Target, a glutaredoxin from Gammaproteobacteria: MKVELFTLSWCPYCLRARALLDRYGVEYEDIPLDGDPDRRKAIQARSGRTTLPQLFVDGRHIGDCEEMLALDRSGRLHKILRPE

Starting design, a 93-residue minibinder: SLSRRERRRKARLLAKLMAALMRELGFSEELVRAYLERIEGVSPENLTEGLRMMLESPADRAAFVRALRRVLRERGELRRVAEEAFGRDIINQ

Structure prediction before any mutation:
């Protein structure tokens, strides 16, 4: 399972998303996009979103910080991060 | 362009604005402290980008605007940097 979190260094939502993933104890890559507009555009195309952070699991777009929090509250995030 | 002292003052005001907004939006004090440590020495331009990212969240735009207006009612000294970040239209409605 490959978990990727695309971030910006000074975005508070990215800190919250990291804290959430750390609570699950899942191994993930924190991929900062600071100063890299081409990669930011590529992530925008892959996610359909202009914001960061964006979480991907095995190449599938999961969501931004708010969507991760909603999945956590509903009990669905653990299923995404701990597949059978 | 802005002097070094003026740039430092602007960065401090932007950091105060971000911290106040984070508190209004329910971020824990632990996350606020961690954010403030992380942004030590960051340029006013990059801090402004961080503020704009908060506004662009589609799930919480209305909540963000309400939080911003509450902060500025109490902290008038932050109004100018907020206007530079978001424009006067969002603040004066």
């Amino acid at each position: 399972m490959k978990v990727e979190l695309f971030t910006l260094s000074w975005c508070p939502y990215c800190l919250r998303a990291r804290a959430l993933l750390d609570r699950y104890g899942v191994e993930y890559e924190d991929i900062p996009l600071d100063g890299d507009p081409d990669r930011r555009k590529a992530i925008q195309a892959r996610s359909g979103r202009t914001t960061l952070p964006q979480l991907f699991v095995d190449g599938r777009h999961i969501g931004d910080c708010e969507e991760m929090l909603a999945l956590d509250r509903s009990g669905r995030l653990h299923k995404i991060l701990r597949p059978e | 362009s802005l002097s070094r002292r003026e740039r430092r003052r602007k960065a401090r005001l932007l950091a105060k604005l971000m911290a106040a907004l984070m508190r209004e939006l329910g971020f824990s004090e632990e996350l606020v402290r961690a954010y403030l440590e992380r942004i030590e020495g960051v340029s006013p331009e990059n801090l402004t980008e961080g503020l704009r990212m908060m506004l662009e969240s589609p799930a919480d735009r209305a909540a963000f605007v309400r939080a911003l207006r509450r902060v500025l009612r109490e902290r008038g000294e932050l109004r100018r940097v907020a206007e530079e970040a978001f424009g006067r239209d969002i603040i004066n409605q």

The site centres on the target's loop from Leu8 to Cys11 and the helix that follows, which presents Pro12, Tyr13, Leu15 and Arg16. Target Arg40 and Thr51 lie nearby. At the start, binder Met18, Met22, Phe27, Tyr35 and Met54 gather around target Pro12, while binder Tyr35, Ile39, Val42 and Asn46 meet target Trp10.

Every structure and outcome here comes from prediction, with nothing measured in the lab. Each variant is made from the baseline, the best design so far, and takes its place only if it fares better. Replacements always refer to the binder.

The binder with Val42→Tyr + Ala59→Arg should bind about as avidly as the baseline. Valine in this loop touches target Trp10, and tyrosine keeps that contact while hydrogen bonding to target Ser9. Binder Glu49 gains a hydrogen bond to Trp10, but binder Arg38 loses its bond to the Ser9 backbone. Arg59 only grazes target Glu66 and Glu67, where alanine rested against Glu66. Gains and losses may cancel, and neither replacement is kept.

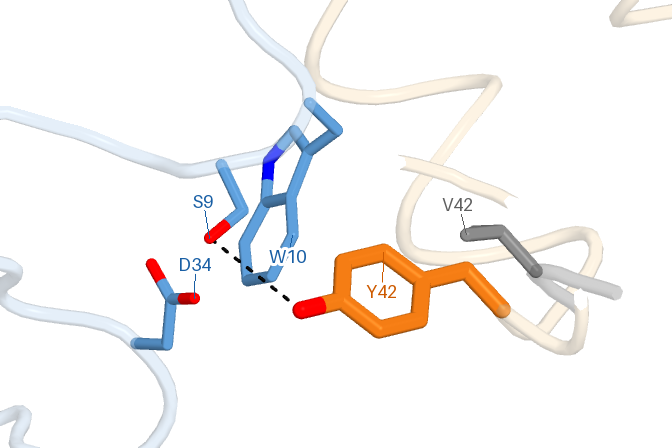
Val42→Tyr near target Ser9, Trp10 and Asp34, with the old side chain gray, the new one orange and target residues blue. Here and below, any dashes link polar atoms that lie close in one sampled model; the discussion ignores those that don't recur across predictions.

Per the model, Phe27→Tyr + Glu49→Ile + Glu56→Asp probably impairs recognition of the target. The variant cannot be placed reliably, so only the old contacts offer clues. Phe27 lies against target Pro12, Tyr13 and Arg16, where an added hydroxyl may fit poorly. Isoleucine cannot make Glu49's salt bridge to target Arg40, and Glu56 only skims target Thr51. The effects cannot be separated.

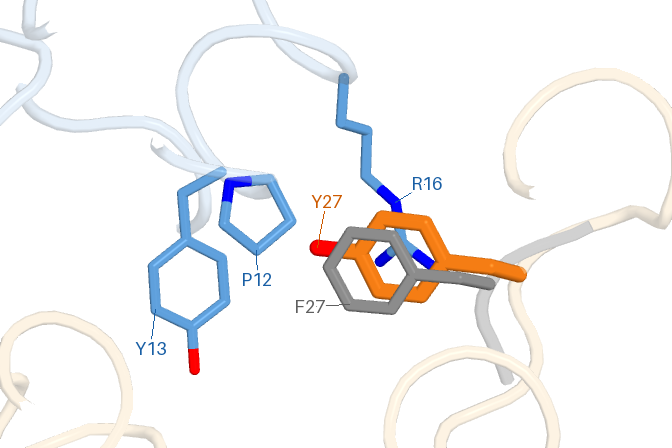
Phe27→Tyr with target Pro12, Tyr13 and Arg16.

With Tyr35→Val + Ser57→Glu introduced, predicted affinity falls, and the binding position becomes uncertain. Tyr35, on the second helix, hydrogen bonds to the backbone of target Trp10 and covers Trp10, Pro12 and Leu15. Valine has neither the reach nor the hydroxyl for this. That seems the likelier cause, since Ser57 hardly meets target Tyr13 and Thr51, although a new charge there could also matter.

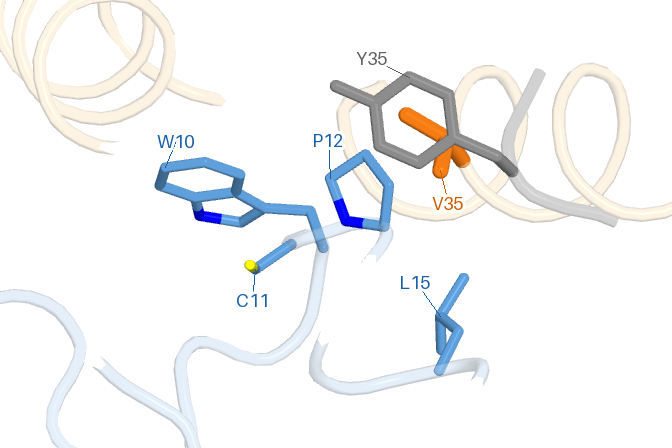
Tyr35→Val beside target Trp10, Cys11, Pro12 and Leu15.

The binder with Leu31→Met + Tyr35→Lys should bind far less avidly than the baseline. No dependable complex emerges. Methionine preserves the nonpolar character of Leu31, which leans on target Arg16. Lysine, however, trades the Tyr35 ring for a flexible, charged chain, plausibly a poor match for the greasy surface of target Pro12 and Leu15.

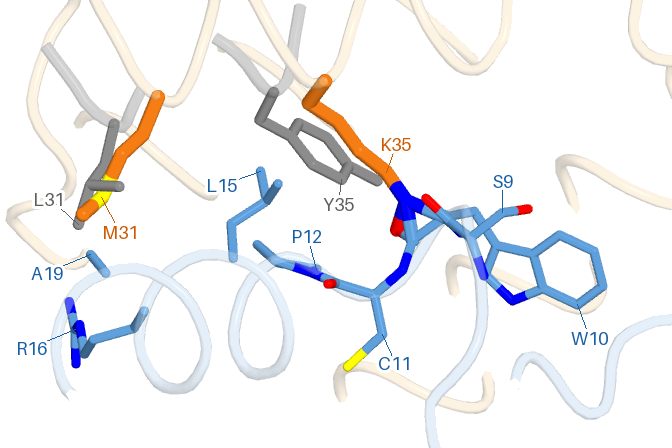
Tyr35→Lys and Leu31→Met among target residues including Trp10, Pro12, Leu15 and Arg16.

In the model, Met22→Tyr + Phe27→Trp + Met53→Val probably impairs recognition severely, leaving the docking unresolved. Met22, on the first helix, and Phe27, in the loop after it, both touch target Pro12, so enlarging them together may overcrowd that spot. On the third helix, valine may also fall short of target Leu8, which Met53 reaches.

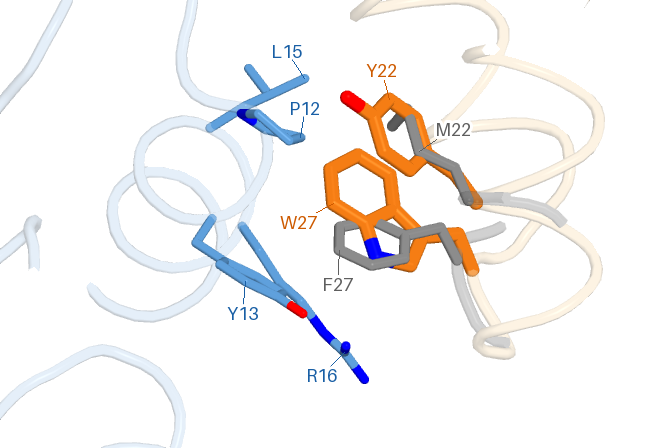
Phe27→Trp and Met22→Tyr around target Pro12, Tyr13, Leu15 and Arg16.

With Met22→Trp + Ile39→Leu in place, computed affinity drops. The model is unsure where this variant sits. A rigid indole may not fit where methionine bends against target Pro12. Leucine keeps the size of Ile39 but moves its branch point, which could also disturb the fit against target Trp10.

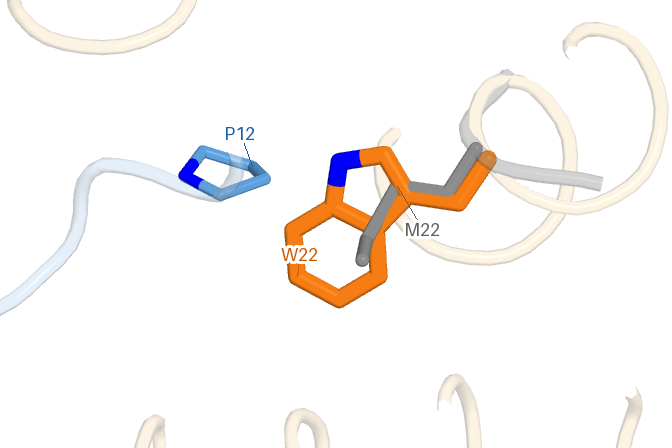
Met22→Trp near target Pro12, with the variant laid onto the earlier design's pose.

The binder with Met22→Ser + Gly26→Ala + Ser57→Asp is expected to bind much less avidly than the baseline, and it finds no convincing placement. Serine would take away most of Met22's nonpolar cover for target Pro12. Gly26 has only a glancing contact with target Arg16, but glycine permits loop shapes that alanine resists. Asp57 adds a charge near target Tyr13 and Thr51. Any of these could contribute.

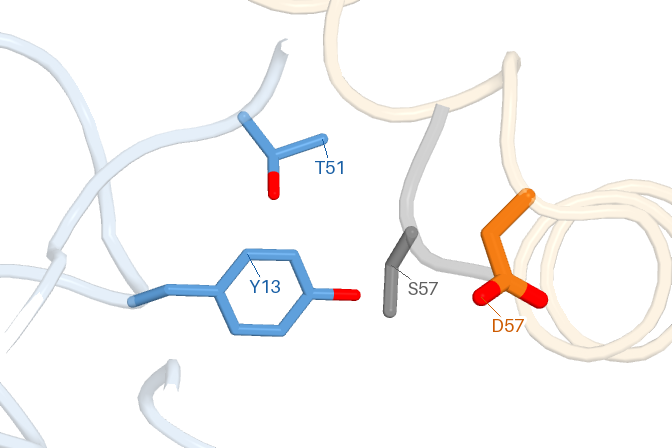
Ser57→Asp near target Tyr13 and Thr51, with the variant overlaid on the earlier design's pose.

Per the model, Phe27→Asp + Leu31→Gln probably weakens recognition. Both replacements make a nonpolar contact residue polar, and the resulting complex is too uncertain to read. Aspartate might look like a partner for target Arg16, but it gives up the ring that also covers target Pro12 and Tyr13. This patch appears to need nonpolar surface.

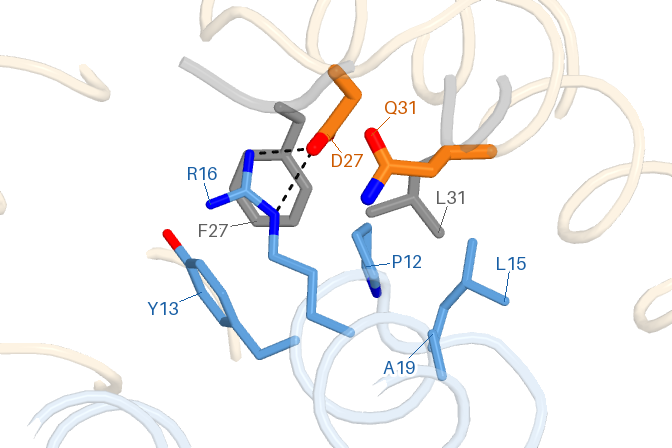
Phe27→Asp and Leu31→Gln facing target Pro12, Tyr13, Leu15, Arg16 and Ala19.

With Tyr35→Val + Arg88→Phe introduced, modelled affinity declines, again without a trustworthy binding position. Arg88, in a loop near the binder's end, has no lasting contact with the target. Val35 has now fared poorly alongside different partners, strengthening the inference that the tyrosine's ring, hydrogen bond or both are needed.

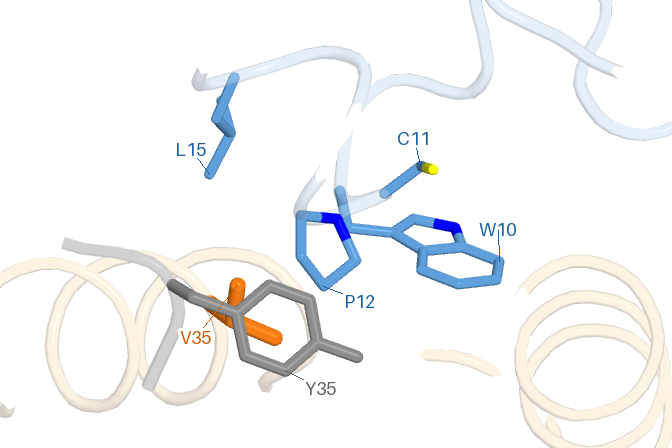
Tyr35→Val against target Trp10, Cys11, Pro12 and Leu15.

The binder with Leu31→Val + Asp60→Leu should bind less avidly than the baseline. Its placement is doubtful. Valine is shorter than leucine and less comfortable in a helix, so it may lose touch with target Arg16. Asp60 has no regular target partner at this stage, though a nonpolar residue could alter its loop.

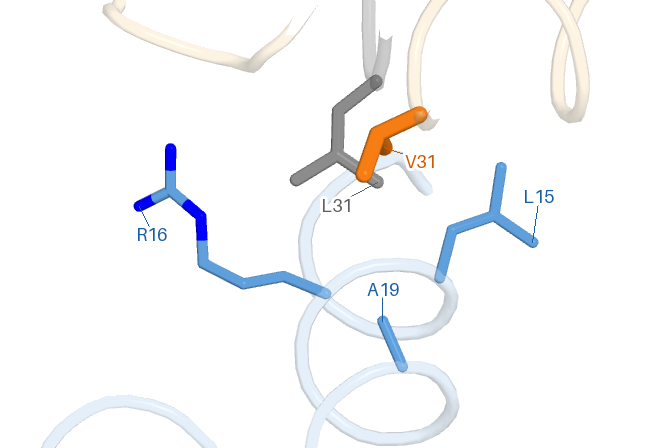
Leu31→Val near target Leu15, Arg16 and Ala19.

According to the model, Leu25→Glu + Ala62→Pro probably enhances recognition. Leu25, at the end of the first helix, only brushes target Tyr13 and Arg16. Glu25 hydrogen bonds to Tyr13 and makes a backbone hydrogen bond with Arg16, while binder Met53 gains contact with target Cys11. An acid plausibly suits this polar, positive rim. Pro62 stays clear of the target but might stiffen the start of the fourth helix, so the credit cannot be divided. Both replacements enter the baseline.

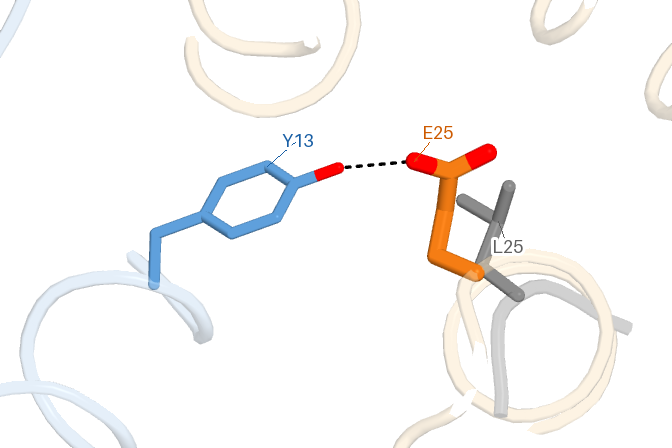
Leu25→Glu beside target Tyr13.

With Glu25→Arg + Ala59→Asp introduced, predicted affinity falls. Arg25 loses the glutamate's hydrogen bonds and brings positive charge near target Arg16. Asp59 gives up alanine's contact with target Glu66, perhaps through repulsion between the acids. Binder Leu31 also slips off target Leu15, and binder Ser57 off target Tyr13. The result fits a useful role for Glu25 without isolating it, and the baseline stands.

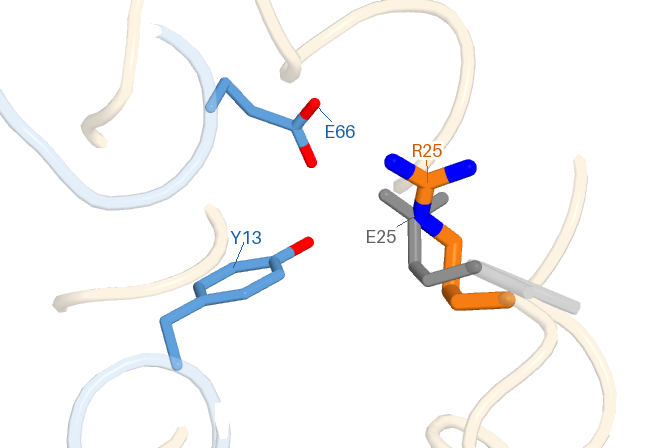
Glu25→Arg with target Tyr13 and Glu66.

The binder with Leu31→Met + Asn46→Phe should bind less avidly than the baseline. Met31 touches target Leu15 and Arg16 just as leucine does, and Phe46, on the third helix, meets target Trp10 just as asparagine does. The contacts do not explain the loss. This complex does remain well defined with Met31, which hints that Lys35 was the larger problem in the earlier pairing.

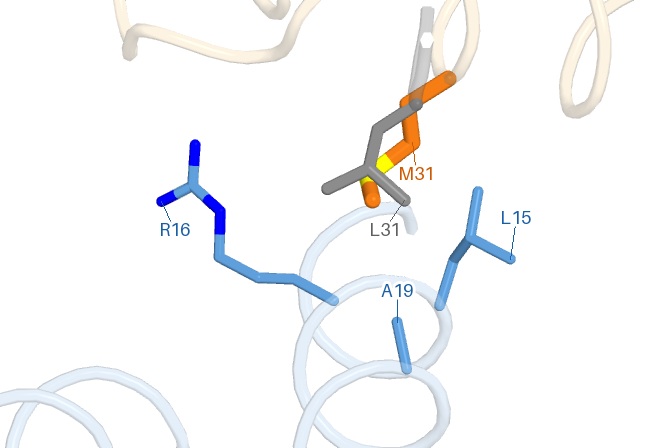
Leu31→Met next to target Leu15, Arg16 and Ala19.

Per the model, Met22→Leu + Met53→Ile probably leaves recognition intact. Leu22 still rests on target Pro12, and Ile53 still reaches target Leu8 and Cys11, although binder Met18 loses contact with Pro12. Nonpolar side chains of about methionine's size seem acceptable at both positions. With no gain, the baseline keeps its methionines.

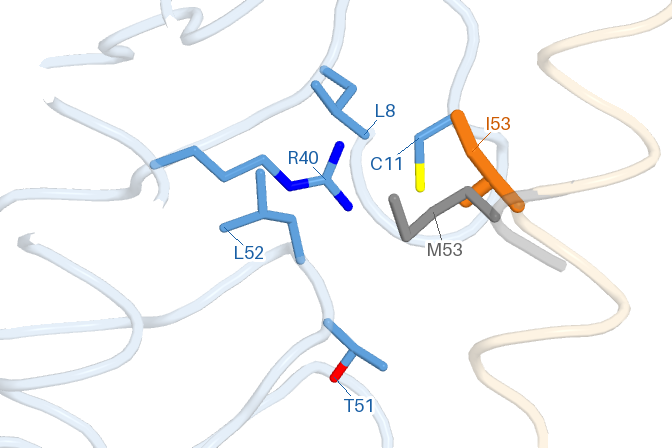
Met53→Ile among target Leu8, Cys11, Arg40, Thr51 and Leu52.

With Ala20→Lys + Glu40→Arg introduced, computed affinity rises. Neither position, on the first and second helices respectively, holds a contact with the target before or after. Elsewhere, binder Leu47 gains target Trp10, binder Met53 makes a backbone hydrogen bond with target Arg40, and binder Met54 takes over target Cys11 from Met53. Binder Ser57 and Ala59 let go of target Tyr13 and Glu66. The effect is presumably indirect, perhaps a resettling of the helices. Both replacements are carried forward.

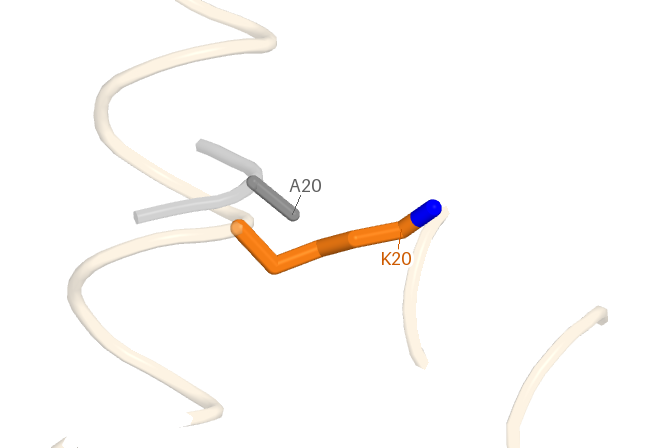
Ala20→Lys, with no target residue close enough to be drawn.

The binder with Val42→Glu + Arg75→His + Ile90→Val should bind more avidly than the baseline. Glu42 lies against target Trp10 as valine did, presumably through the carbons of its side chain. Loop positions 75 and 90 remain out of regular contact with the target. No new contact accounts for the gain, and no single replacement can claim it. All three join the baseline.

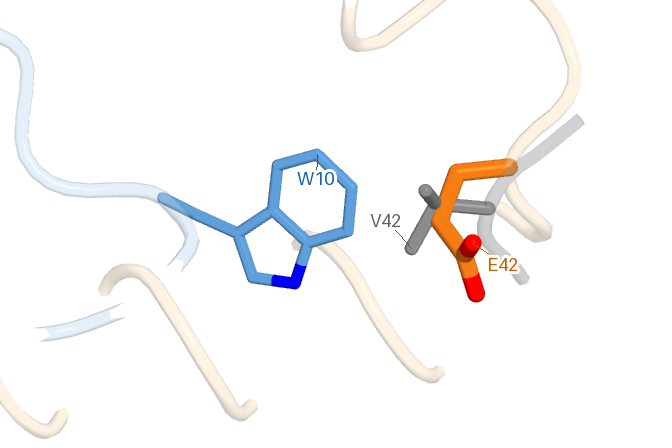
Val42→Glu beside target Trp10.

In the model, Arg38→Trp + Phe64→Leu probably damages recognition badly, and the complex loses its definition. Arg38, on the second helix, sits near target Arg18, so removing its charge might seem helpful, but tryptophan may be too bulky there. Leucine also removes the Phe64 ring, which in this baseline lies against target Tyr13. Either could be responsible, and neither is kept.

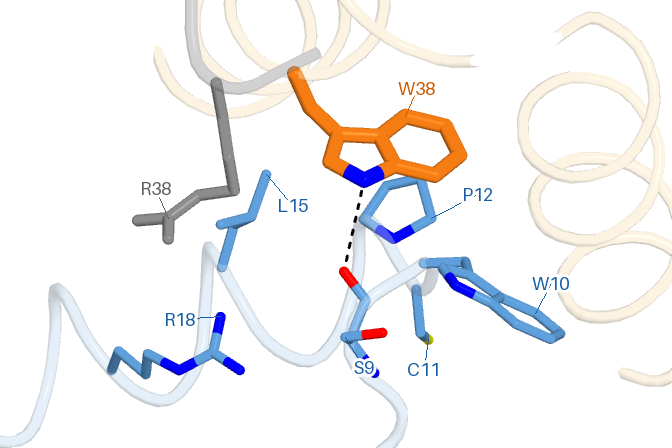
Arg38→Trp among target residues including Ser9, Trp10, Leu15 and Arg18.

The best design overall carries Ala20→Lys + Leu25→Glu + Glu40→Arg + Val42→Glu + Ala62→Pro + Arg75→His + Ile90→Val. It is predicted to bind far better than the start, with a confidently modelled interface.

Final design: SLSRRERRRKARLLAKLMAKLMREEGFSEELVRAYLERIRGESPENLTEGLRMMLESPADRPAFVRALRRVLREHGELRRVAEEAFGRDVINQ

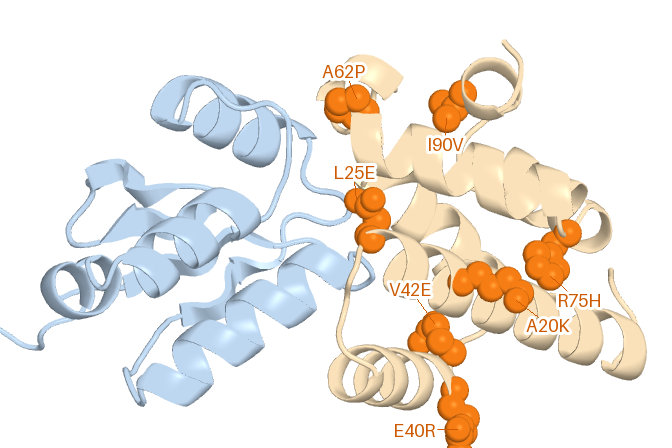
The whole final complex, with the target pale blue, the binder pale orange and side chains that differ from the start as orange spheres.

For this target, the predictions favor a close nonpolar fit around Trp10, Pro12 and Tyr13. On the binder, that means tyrosine at 35 for both packing and a hydrogen bond to the target backbone, phenylalanine at 27, leucine at 31, and medium-sized nonpolar residues at 22 and 53. In the final model, binder Met18 and Met54 complete the cover of Pro12, Phe64 meets Tyr13, and Ile39, Glu42, Leu47 and Leu51 surround Trp10. Position 42 accepts varied chemistry.

At the rim, the predictions favor polar partners. Binder Glu25 bonds to target Tyr13 and Arg16, binder Glu56 forms a salt bridge with target Arg40, binder Asp60 bonds to target Thr50, and binder Arg61 bonds to the backbone of target Leu52.

Because replacements always came in groups, the cautions are inferences. The predictions argue against small or charged residues at binder position 35, aromatic or tiny ones at 22, larger or polar ones at 27, shorter or polar ones at 31, arginine at 25, and adding bulk at 38 while removing the ring at 64.